# Reading the surface of SecB with a minibinder

The surface this binder covers on SecB, a protein-export chaperone from Paenibacillus, has two main parts: the exposed edge of the N-terminal strand and a helical face beside it, bordered by loops. The 93-residue minibinder lays its fourth strand along that edge and its first helix across that face. Every structure and binding outcome here is a computed prediction, with nothing measured.

The target sequence: MLAAIQLKHYYVSNIQFKYSPDSEDIQNKNVEFSHDINYGEDDNVTVILSCKISDDAGLLLDVTLIGYFEVTFDGEDEEKRGYNVKDLCERNTLSILFPYLRSTISDVSVKANTEPIILPTINIVQLIEEQKERIVEEQKERDSETSL

The starting binder: GLELIVILDDGREIEFRFEIEEDEDGNLYFIIRVEFEGEEYETIIPLDPNGDLDEDLIRDYAAAQVNAYYYFFGDEDDEYYIEDFLPNFKLVR

Predicted starting complex, target first:
């Protein structure tokens, strides 16, 4: 067994929903993800996954999940394997939490009787990395304008 | 249990096995076992008997895990659309 990941339990630590419509146009939704991974004792890993959704029509939905995992892995042969097992495990913990995040967001939007908000079933790790790359590129542009 | 073999572009195979298991106390778990290049990986997700985990959510777990391993071991994030396999867990070609 090279790696074993167990979700012990999770909970929703934060739900913020606000809807104050003053516009007919709700086409410009912004979706931001954030995460944090904290290593504890005895192979315990705490994973935090958040999603913030907003638009120009006065919608705000902000959801945070906290997952408690037990993660064991053999990290000694990285050069031989050509990949980092710890990174694989971290990506998998986010992928385990994403269905809960998607379900929570959908449930809140349905209960609020607004337009349903359904996140796509895609690779959450890839989406977070693409979002992170866009932020870095925007910061570079601001910095170069200041110095040049 | 359900079994799935995903074939990477270079012909390497990732084998997935999905099972529901019960422990000695009657707690249910969704188990994903993965075999790739002689190594084994395991993911264990508790099932809530009160229905917090329904059939659609179990399917989302399976798809999320297949996607994560495929993306991690695959050649890059090219134009693979793993969502197309969610209902059936069919081979990718």
């Amino acid at each position: 067994m090279l790696a074993a990941i167990q979700l012990k339990h999770y909970y929703v630590s934060n739900i913020q929903f606000k809807y104050s419509p003053d516009s007919e146009d709700i086409q410009n939704k912004n979706v931001e993800f954030s995460h944090d991974i904290n290593y504890g004792e005895d192979d315990n890993v705490t994973v935090i996954l958040s999603c913030k959704i907003s638009d120009d029509a006065g919608l705000l939905l902000d959801v945070t999940l906290i997952g408690y995992f037990e993660v064991t892995f053999d990290g000694e042969d990285e050069e031989k394997r050509g990949y980092n097992v710890k990174d694989l495990c971290e990506r998998n913990t986010l992928s385990i939490l994403f269905p809960y995040l998607r379900s929570t967001i959908s449930d809140v939007s349905v209960k609020a009787n607004t337009e349903p908000i359904i996140l796509p079933t895609i690779n959450i790790v890839q989406l977070i990395e693409e979002q992170k790359e866009r932020i870095v590129e925007e910061q570079k542009e601001r910095d170069s304008e200041t110095s040049l | 249990g359900l079994e799935l073999i995903v074939i990477l572009d270079d012909g390497r195979e990732i084998e997935f096995r999905f099972e529901i298991e019960e422990d000695e106390d009657g707690n249910l778990y969704f188990i994903i076992r993965v075999e790739f290049e002689g190594e084994e990986y395991e993911t264990i997700i508790p099932l809530d008997p009160n229905g917090d985990l329904d059939e659609d959510l179990i399917r989302d777990y399976a798809a999320a895990q297949v996607n994560a391993y495929y993306y991690f071991f695959g050649d890059e994030d090219d134009e693979y659309y793993i969502e197309d396999f969610l209902p059936n867990f069919k081979l990718v070609r």

Each round mutates the reference, meaning the best binder so far, and compares the variant with it.

## The binder's helix and strand edge

Would Tyr71Asn + Phe72Val + Phe73Leu outcompete the starting design? No, it is predicted to lose. These helix positions all give up aromatic rings. Asn71 lets go of the target's Asn123 and Gln126 and only grazes Arg91. Val72 still meets the target's Tyr83, Leu88 and Arg91 but misses Asp87, while Leu73 stays against Tyr83. Smaller side chains probably cover this patch less well, though no single mutation can be blamed.

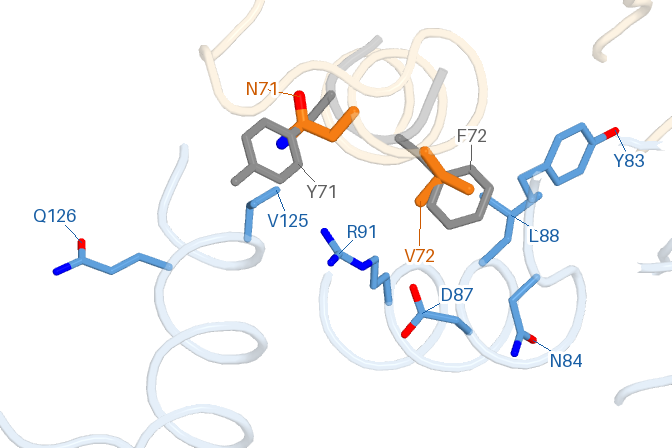
Phe72Val and Tyr71Asn, with old side chains in gray, new ones in orange and target residues, including Tyr83, Leu88, Arg91 and Gln126, in blue. Here and below, any dashes link polar atoms that lie close in one sampled model; the description keeps to bonds found in a majority of the models.

Would you keep Glu42Pro + Gln65His + Tyr69His or drop it? Drop it; predicted binding suffers badly, and the variant has no reliable docked position. In the reference, the backbone of strand residue Glu42 hydrogen-bonds to the target's Ala3 and Ile5. Proline lacks an amide hydrogen and is a likely disruptor of that pairing, but the histidines also replace helix residues that contact the target's Asn92.

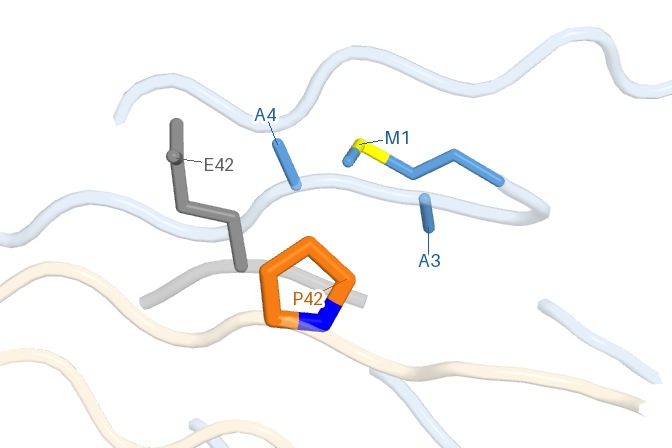
Glu42Pro beside the target's Met1, Ala3 and Ala4.

How does Leu57Asn + Phe73Glu change binding? It erodes modelled binding severely, leaving the placement uncertain. At opposite ends of the binder's helix, Leu57 rests on the target's Pro99 and Phe73 on its Tyr83. Polar replacements plausibly suit these ring surfaces poorly. The starting design stays the reference.

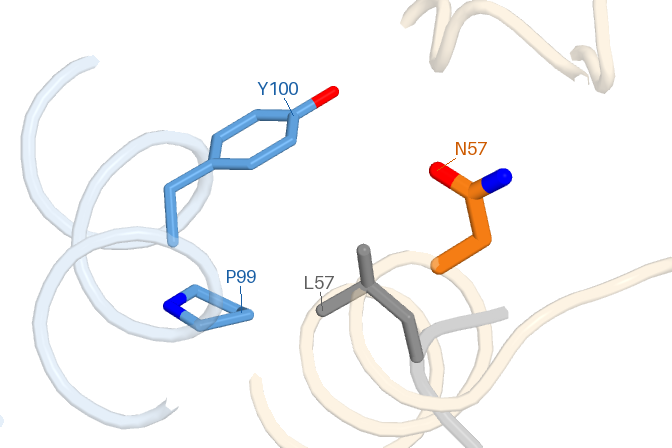
Leu57Asn, with the variant laid onto the earlier design's pose, near the target's Pro99 and Tyr100.

Does Glu39Gly + Phe73Tyr + Asp77Leu damage binding? It does, heavily, in a prediction that gives no dependable arrangement. Glycine removes the side chain lying against the target's Leu2 and may loosen the binder's strand. Tyr73 adds a hydroxyl to the ring that meets the target's Tyr83, and loop residue Asp77 has no steady contact to lose. The cause remains open.

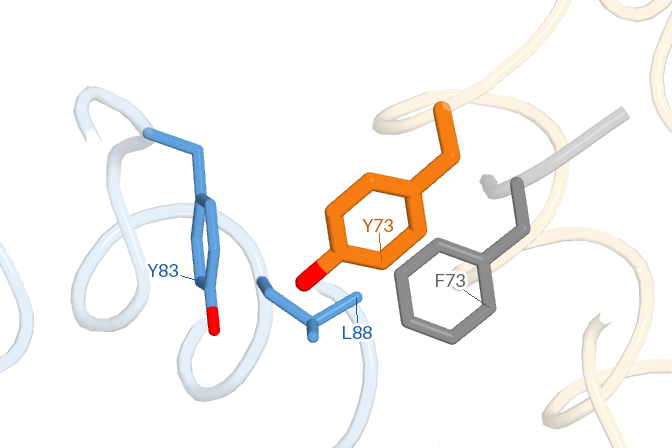
Phe73Tyr beside the target's Tyr83 and Leu88.

Would Thr43Arg + Glu83Met outcompete the reference? No, it is expected to fall far behind, and its binding mode is unresolved. Thr43 points from the binder's strand toward the target's Ile96, where a long, charged arginine may be hard to accommodate. The binder's Glu83, in a loop, only brushes the target's Thr121 and Ile122, so it seems the lesser suspect.

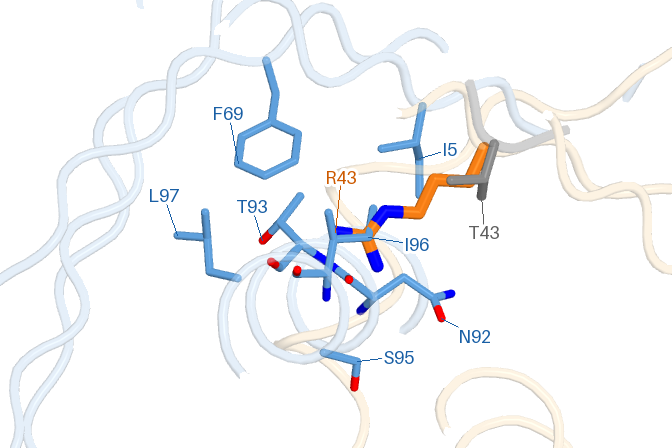
Thr43Arg, with the variant laid onto the earlier design's pose, among target residues including Ile5, Asn92 and Ile96.

Is Gln65Glu + Phe73Met one to keep or drop? Drop it; computed binding suffers. Glu65 remains against the target's Asn92 but loses glutamine's hydrogen bond, and Met73 meets the target's Tyr83 without a ring. The binder's Tyr69 gains a hydrogen bond to Asn92 and its Tyr71 reaches the target's Glu129, apparently without making up the difference.

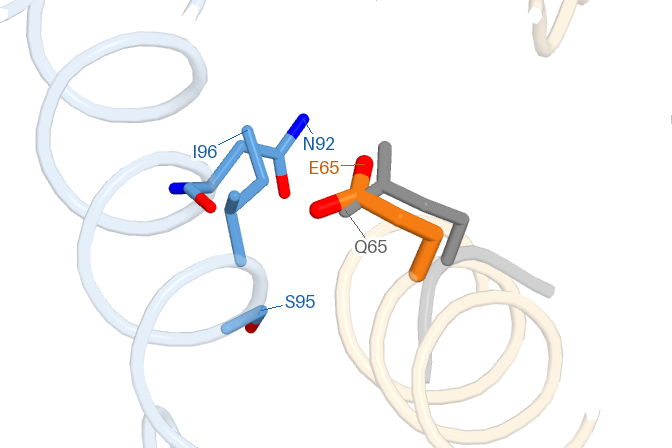
Gln65Glu near the target's Asn92, Ser95 and Ile96.

## Around the target's N-terminus and neighboring helices

What does Tyr41Phe + Tyr71Ser do to binding? It boosts predicted binding, and the variant becomes the reference. On the strand, Phe41 gives up a hydrogen bond to the target's Tyr83, keeps Leu2 and Leu88, and adds Ala3. A plain ring may suit these nonpolar neighbors better. On the helix, Ser71 trades tyrosine's contact with the target's Asn123 and Gln126 for a hydrogen bond to Asn123. Either mutation could supply the gain.

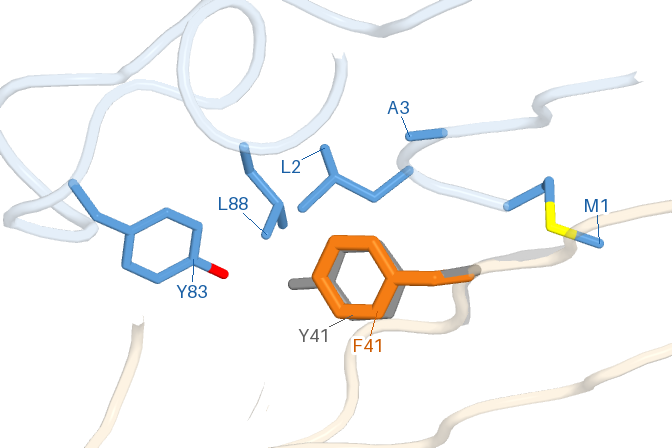
Tyr41Phe among the target's Leu2, Ala3, Tyr83 and Leu88.

Does Glu42Lys + Tyr61His + Asn67Leu harm binding? It doesn't; modelled binding improves, and all three carry forward into the new reference. Lys42 preserves the strand pairing and the contact with the target's Met1. His61 retains the target's Pro99 and the hydrogen bond to Tyr100, while also reaching Ile96. Leu67 exchanges a backbone hydrogen bond to the target's Asn123 for contact with Thr121 and Ile122.

Elsewhere, the binder's Glu39 forms a salt bridge with the target's Arg81, Leu57 reaches the target's Tyr100, and Ile82 meets its Thr121. The credit can't be divided among the mutations.

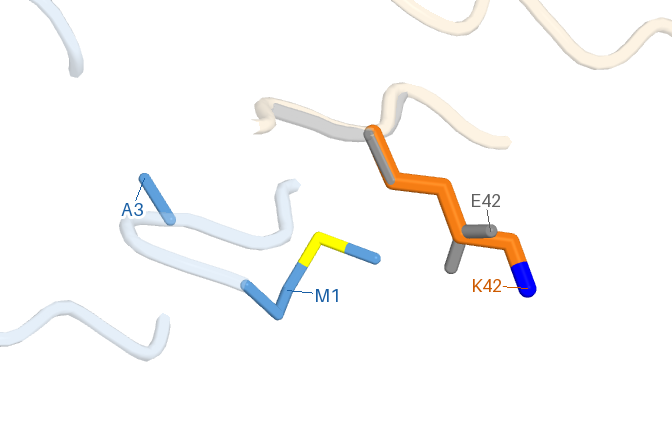
Glu42Lys beside the target's Met1 and Ala3.

Would Gln65Met + Tyr69Phe + Tyr81His outcompete this reference? Plausibly not; they look evenly matched in prediction, so the reference stands. Met65 touches the target's Asn92 without a hydrogen bond, Phe69 keeps Leu88 and Asn92, and loop position 81 stays without a steady partner. The hydrogen bond from Gln65 thus seems dispensable here, which suggests that losing it does not alone explain the setback with Gln65Glu + Phe73Met.

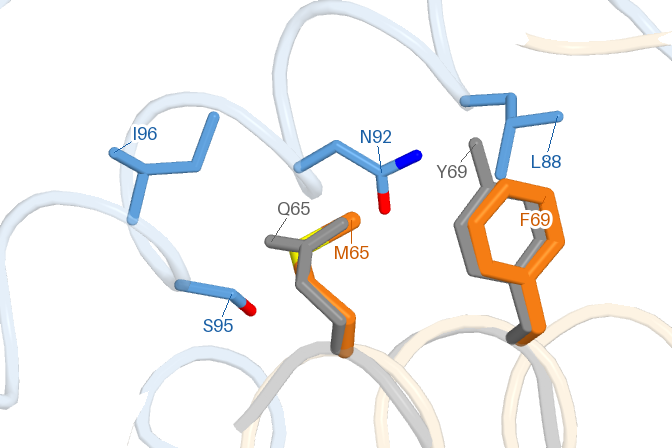
Gln65Met and Tyr69Phe near the target's Leu88, Asn92 and Ile96.

## The charged rim

Would you keep or drop Glu40Arg + Asp60Met? Either way; predicted binding doesn't shift, and the reference stays. On the strand, Arg40 retains the target's Met1 and backbone pairing with Leu2, though not Ala3. On the helix, Met60 lies against the target's Pro99 and Arg102, perhaps offsetting the lost salt bridge to Arg102. The binder's Phe41 also loses the target's Tyr83, and Ser71 its hydrogen bond, at no evident net cost.

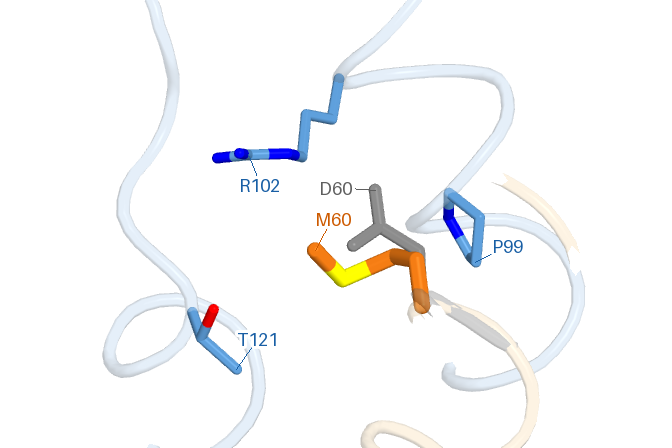
Asp60Met beside the target's Pro99, Arg102 and Thr121.

How does Glu39Lys + Asp60Thr + Ala68Val affect binding? It leaves computed binding as is, and is not carried forward. The salt bridges to the target's Arg81 and Arg102 both vanish, although Lys39 still meets Leu2 and Thr60 still meets Pro99. Mid-helix, Val68 settles against the target's Arg91, Asn92 and Ser95, where alanine makes little contact. Either the bridges matter little or new contacts compensate.

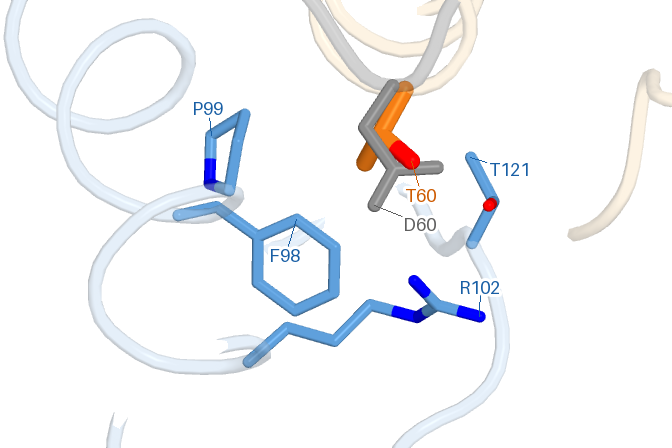
Asp60Thr near the target's Phe98, Pro99 and Arg102.

## Across the strand and the helical face

Does Lys42Phe + Thr43Ile + His61Tyr damage binding? It does; the prediction worsens. Phe42 keeps the backbone pairing but shifts from the target's Met1 to Ala4, while Ile43 adds Ile5 and Asn92 to its contact with Ile96. Tyr61 loses the target's Ile96, and the binder's Leu57 loses the target's Tyr100. The added bulk may disturb the fit despite the new contacts.

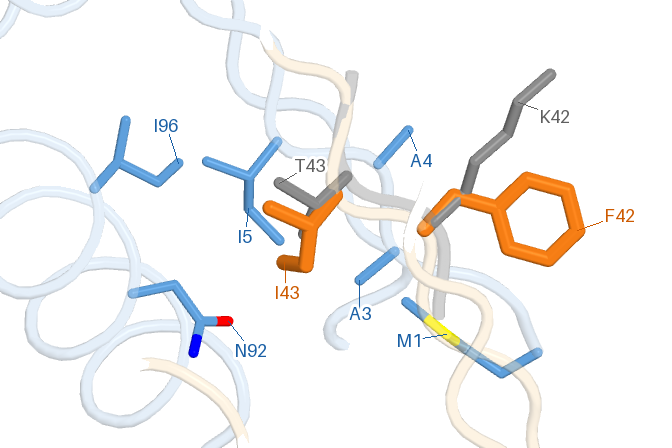
Lys42Phe and Thr43Ile near the target's Met1, Ala4, Ile5 and Ile96.

Would Phe41Tyr + His61Tyr + Ser71Tyr beat the reference? No, it is predicted to lose by a wide margin. With the original tyrosines restored, Tyr41 regains its hydrogen bond to the target's Tyr83, Tyr61 loses Ile96, and Tyr71 meets Val125 instead of bonding to Asn123. The salt bridge from Glu39 also goes. This supports Phe41, His61 and Ser71 as a group, without singling one out.

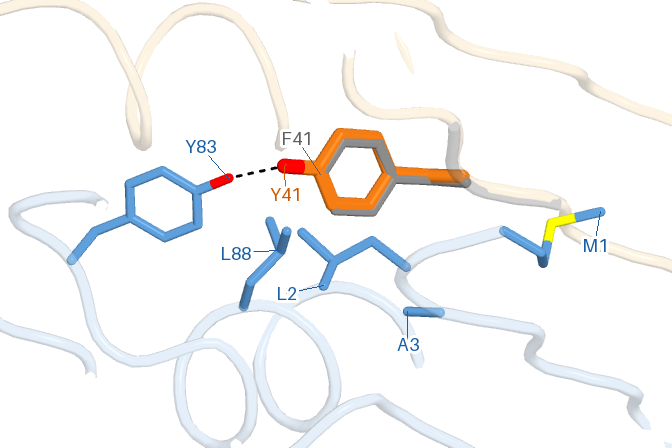
Phe41Tyr among the target's Leu2, Ala3, Tyr83 and Leu88.

Should Leu67Asn + Ala68Val be kept or dropped? It makes little difference to expected binding, so the reference holds. Asn67 leaves the target's Thr121 and Ile122 and recovers the backbone hydrogen bond to Asn123. Val68 again meets the target's Arg91, Asn92 and Ser95. Leucine therefore looks optional at position 67, at least with valine next door.

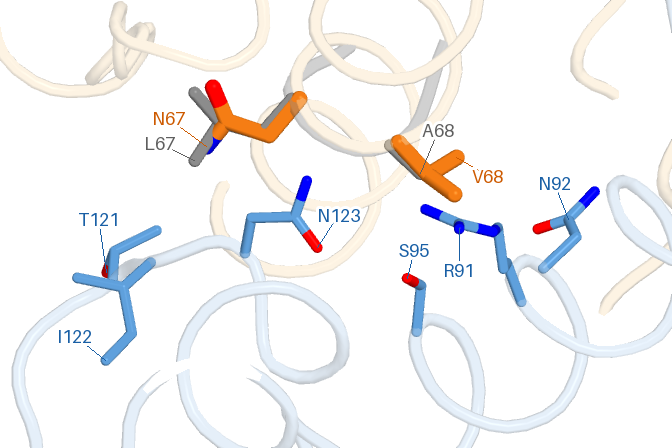
Ala68Val and Leu67Asn near the target's Arg91, Ser95, Thr121 and Asn123.

What does Glu40Ala + Ala64Val + Glu83Asp do to binding? Modelled binding stays level, and the reference is unchanged. Even alanine at position 40 touches the target's Met1 and pairs with Leu2, suggesting that the backbone does most of the work. Helix residue Val64 makes firmer contact with the target's Ser95, while the binder's Asp83 finds no lasting partner.

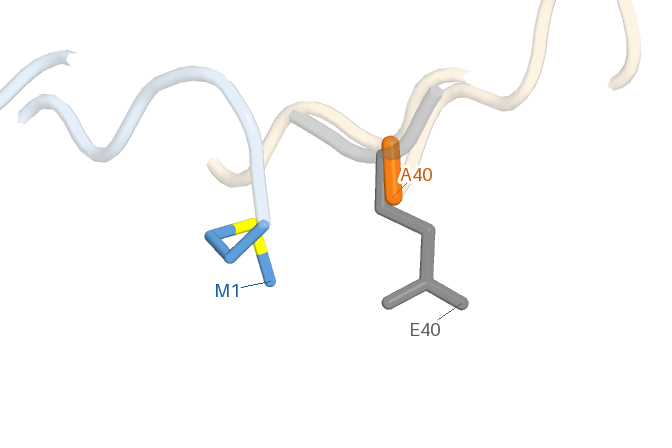
Glu40Ala beside the target's Met1.

Does Lys42Val + Thr43Ala + Ala64Asp hurt binding? It doesn't; predicted binding is stable, though no better than the reference. Valine, well suited to strands, preserves the pairing and the contact with the target's Met1. Ala43 only skims the target's Ile5 and Ile96, while Asp64 gains a salt bridge to Arg102. Position 43 seems to accept shrinking more readily than enlargement, although its neighbors change too.

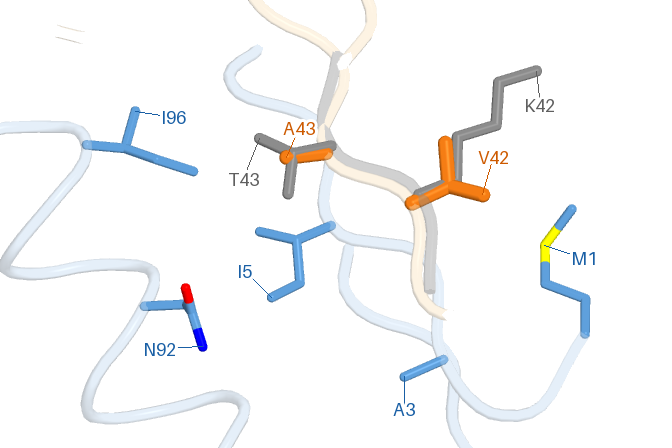
Lys42Val and Thr43Ala near the target's Met1, Ala3, Ile5 and Ile96.

## Around the target's Leu88 and Arg91

Would Glu39Trp + Phe72Val outcompete the reference? No, the prediction has it losing. Trp39 lies against the target's Leu2 and Arg81 but cannot form the salt bridge. Val72 keeps only the target's Leu88, giving up Tyr83, Asp87 and Arg91. Since an earlier variant tolerates losing that bridge and both Phe72Val variants fall behind, the missing ring is the likelier cause.

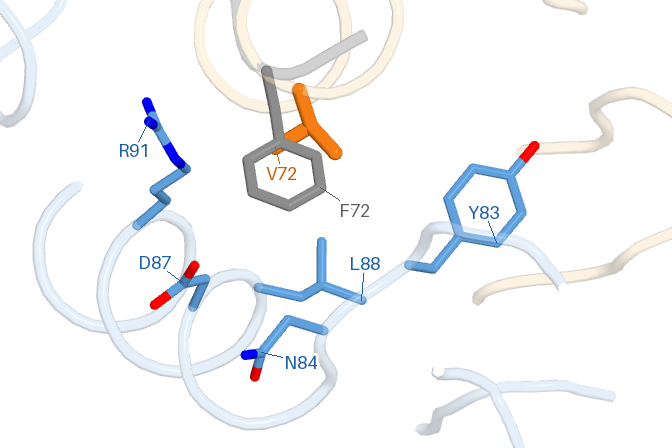
Phe72Val beside the target's Tyr83, Asp87, Leu88 and Arg91.

Would you keep Ala68Lys + Asp78Glu or drop it? Either would do; computed binding barely moves, and the reference stays. Lysine's long chain reaches the target's Leu88, Arg91, Asn92 and Ser95, while the binder's Phe72 loses the target's Asp87. Loop residue Glu78, like the aspartate, only grazes the target's Gln126. Broader contact at position 68 again brings no net gain.

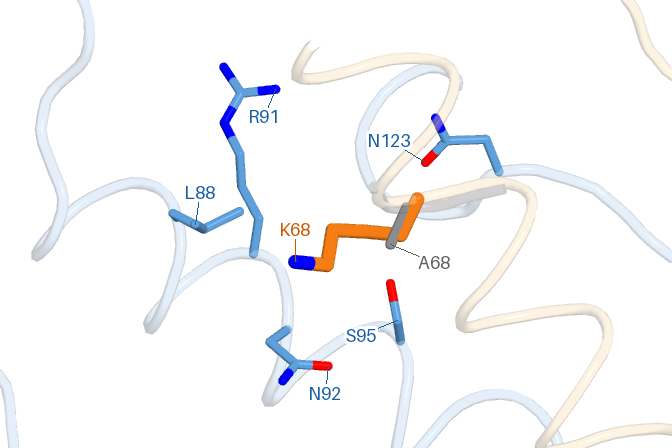
Ala68Lys among the target's Leu88, Arg91, Asn92 and Ser95.

## What this surface asks of a binder

The best design carries Tyr41Phe + Glu42Lys + Tyr61His + Asn67Leu + Tyr71Ser. It has a confidently modelled interface and is predicted to bind far better than the start.

Its sequence: GLELIVILDDGREIEFRFEIEEDEDGNLYFIIRVEFEGEEFKTIIPLDPNGDLDEDLIRDHAAAQVLAYYSFFGDEDDEYYIEDFLPNFKLVR

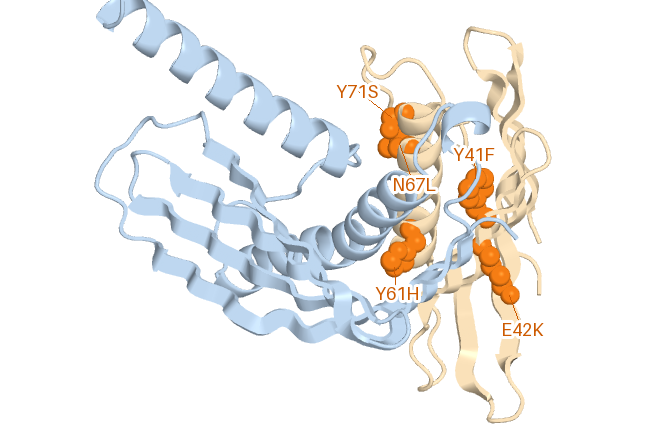
The whole final complex, with the target pale blue, the binder pale orange and side chains that differ from the start as orange spheres.

The predictions favor a binder strand whose backbone at positions 40, 42 and 44 pairs with the target's edge from Leu2 to Leu7. Side chains at 40 and 42 can vary, but proline at 42 is best avoided. Phe41 suits the nonpolar patch at the target's Leu2 and Leu88, and a small residue at 43 sits beside Ile45 against the target's Ile96.

On the binder's helix, they favor Leu57 and His61 over the target's Pro99 and Tyr100, a small polar Ser71 by its Asn123, and rings at 69, 72 and 73 around its Tyr83 and Leu88. Positions 60, 64, 65, 67 and 68 allow some variety, and the salt bridges to the target's Arg81 and Arg102 appear replaceable.

The predictions argue against shrinking Phe72, replacing Phe73, making Leu57 polar, enlarging Thr43, or restoring the tyrosines at 41, 61 and 71 together. Each of these preferences is inferred from combined mutations, so the overall pattern is firmer than the verdict on any one residue.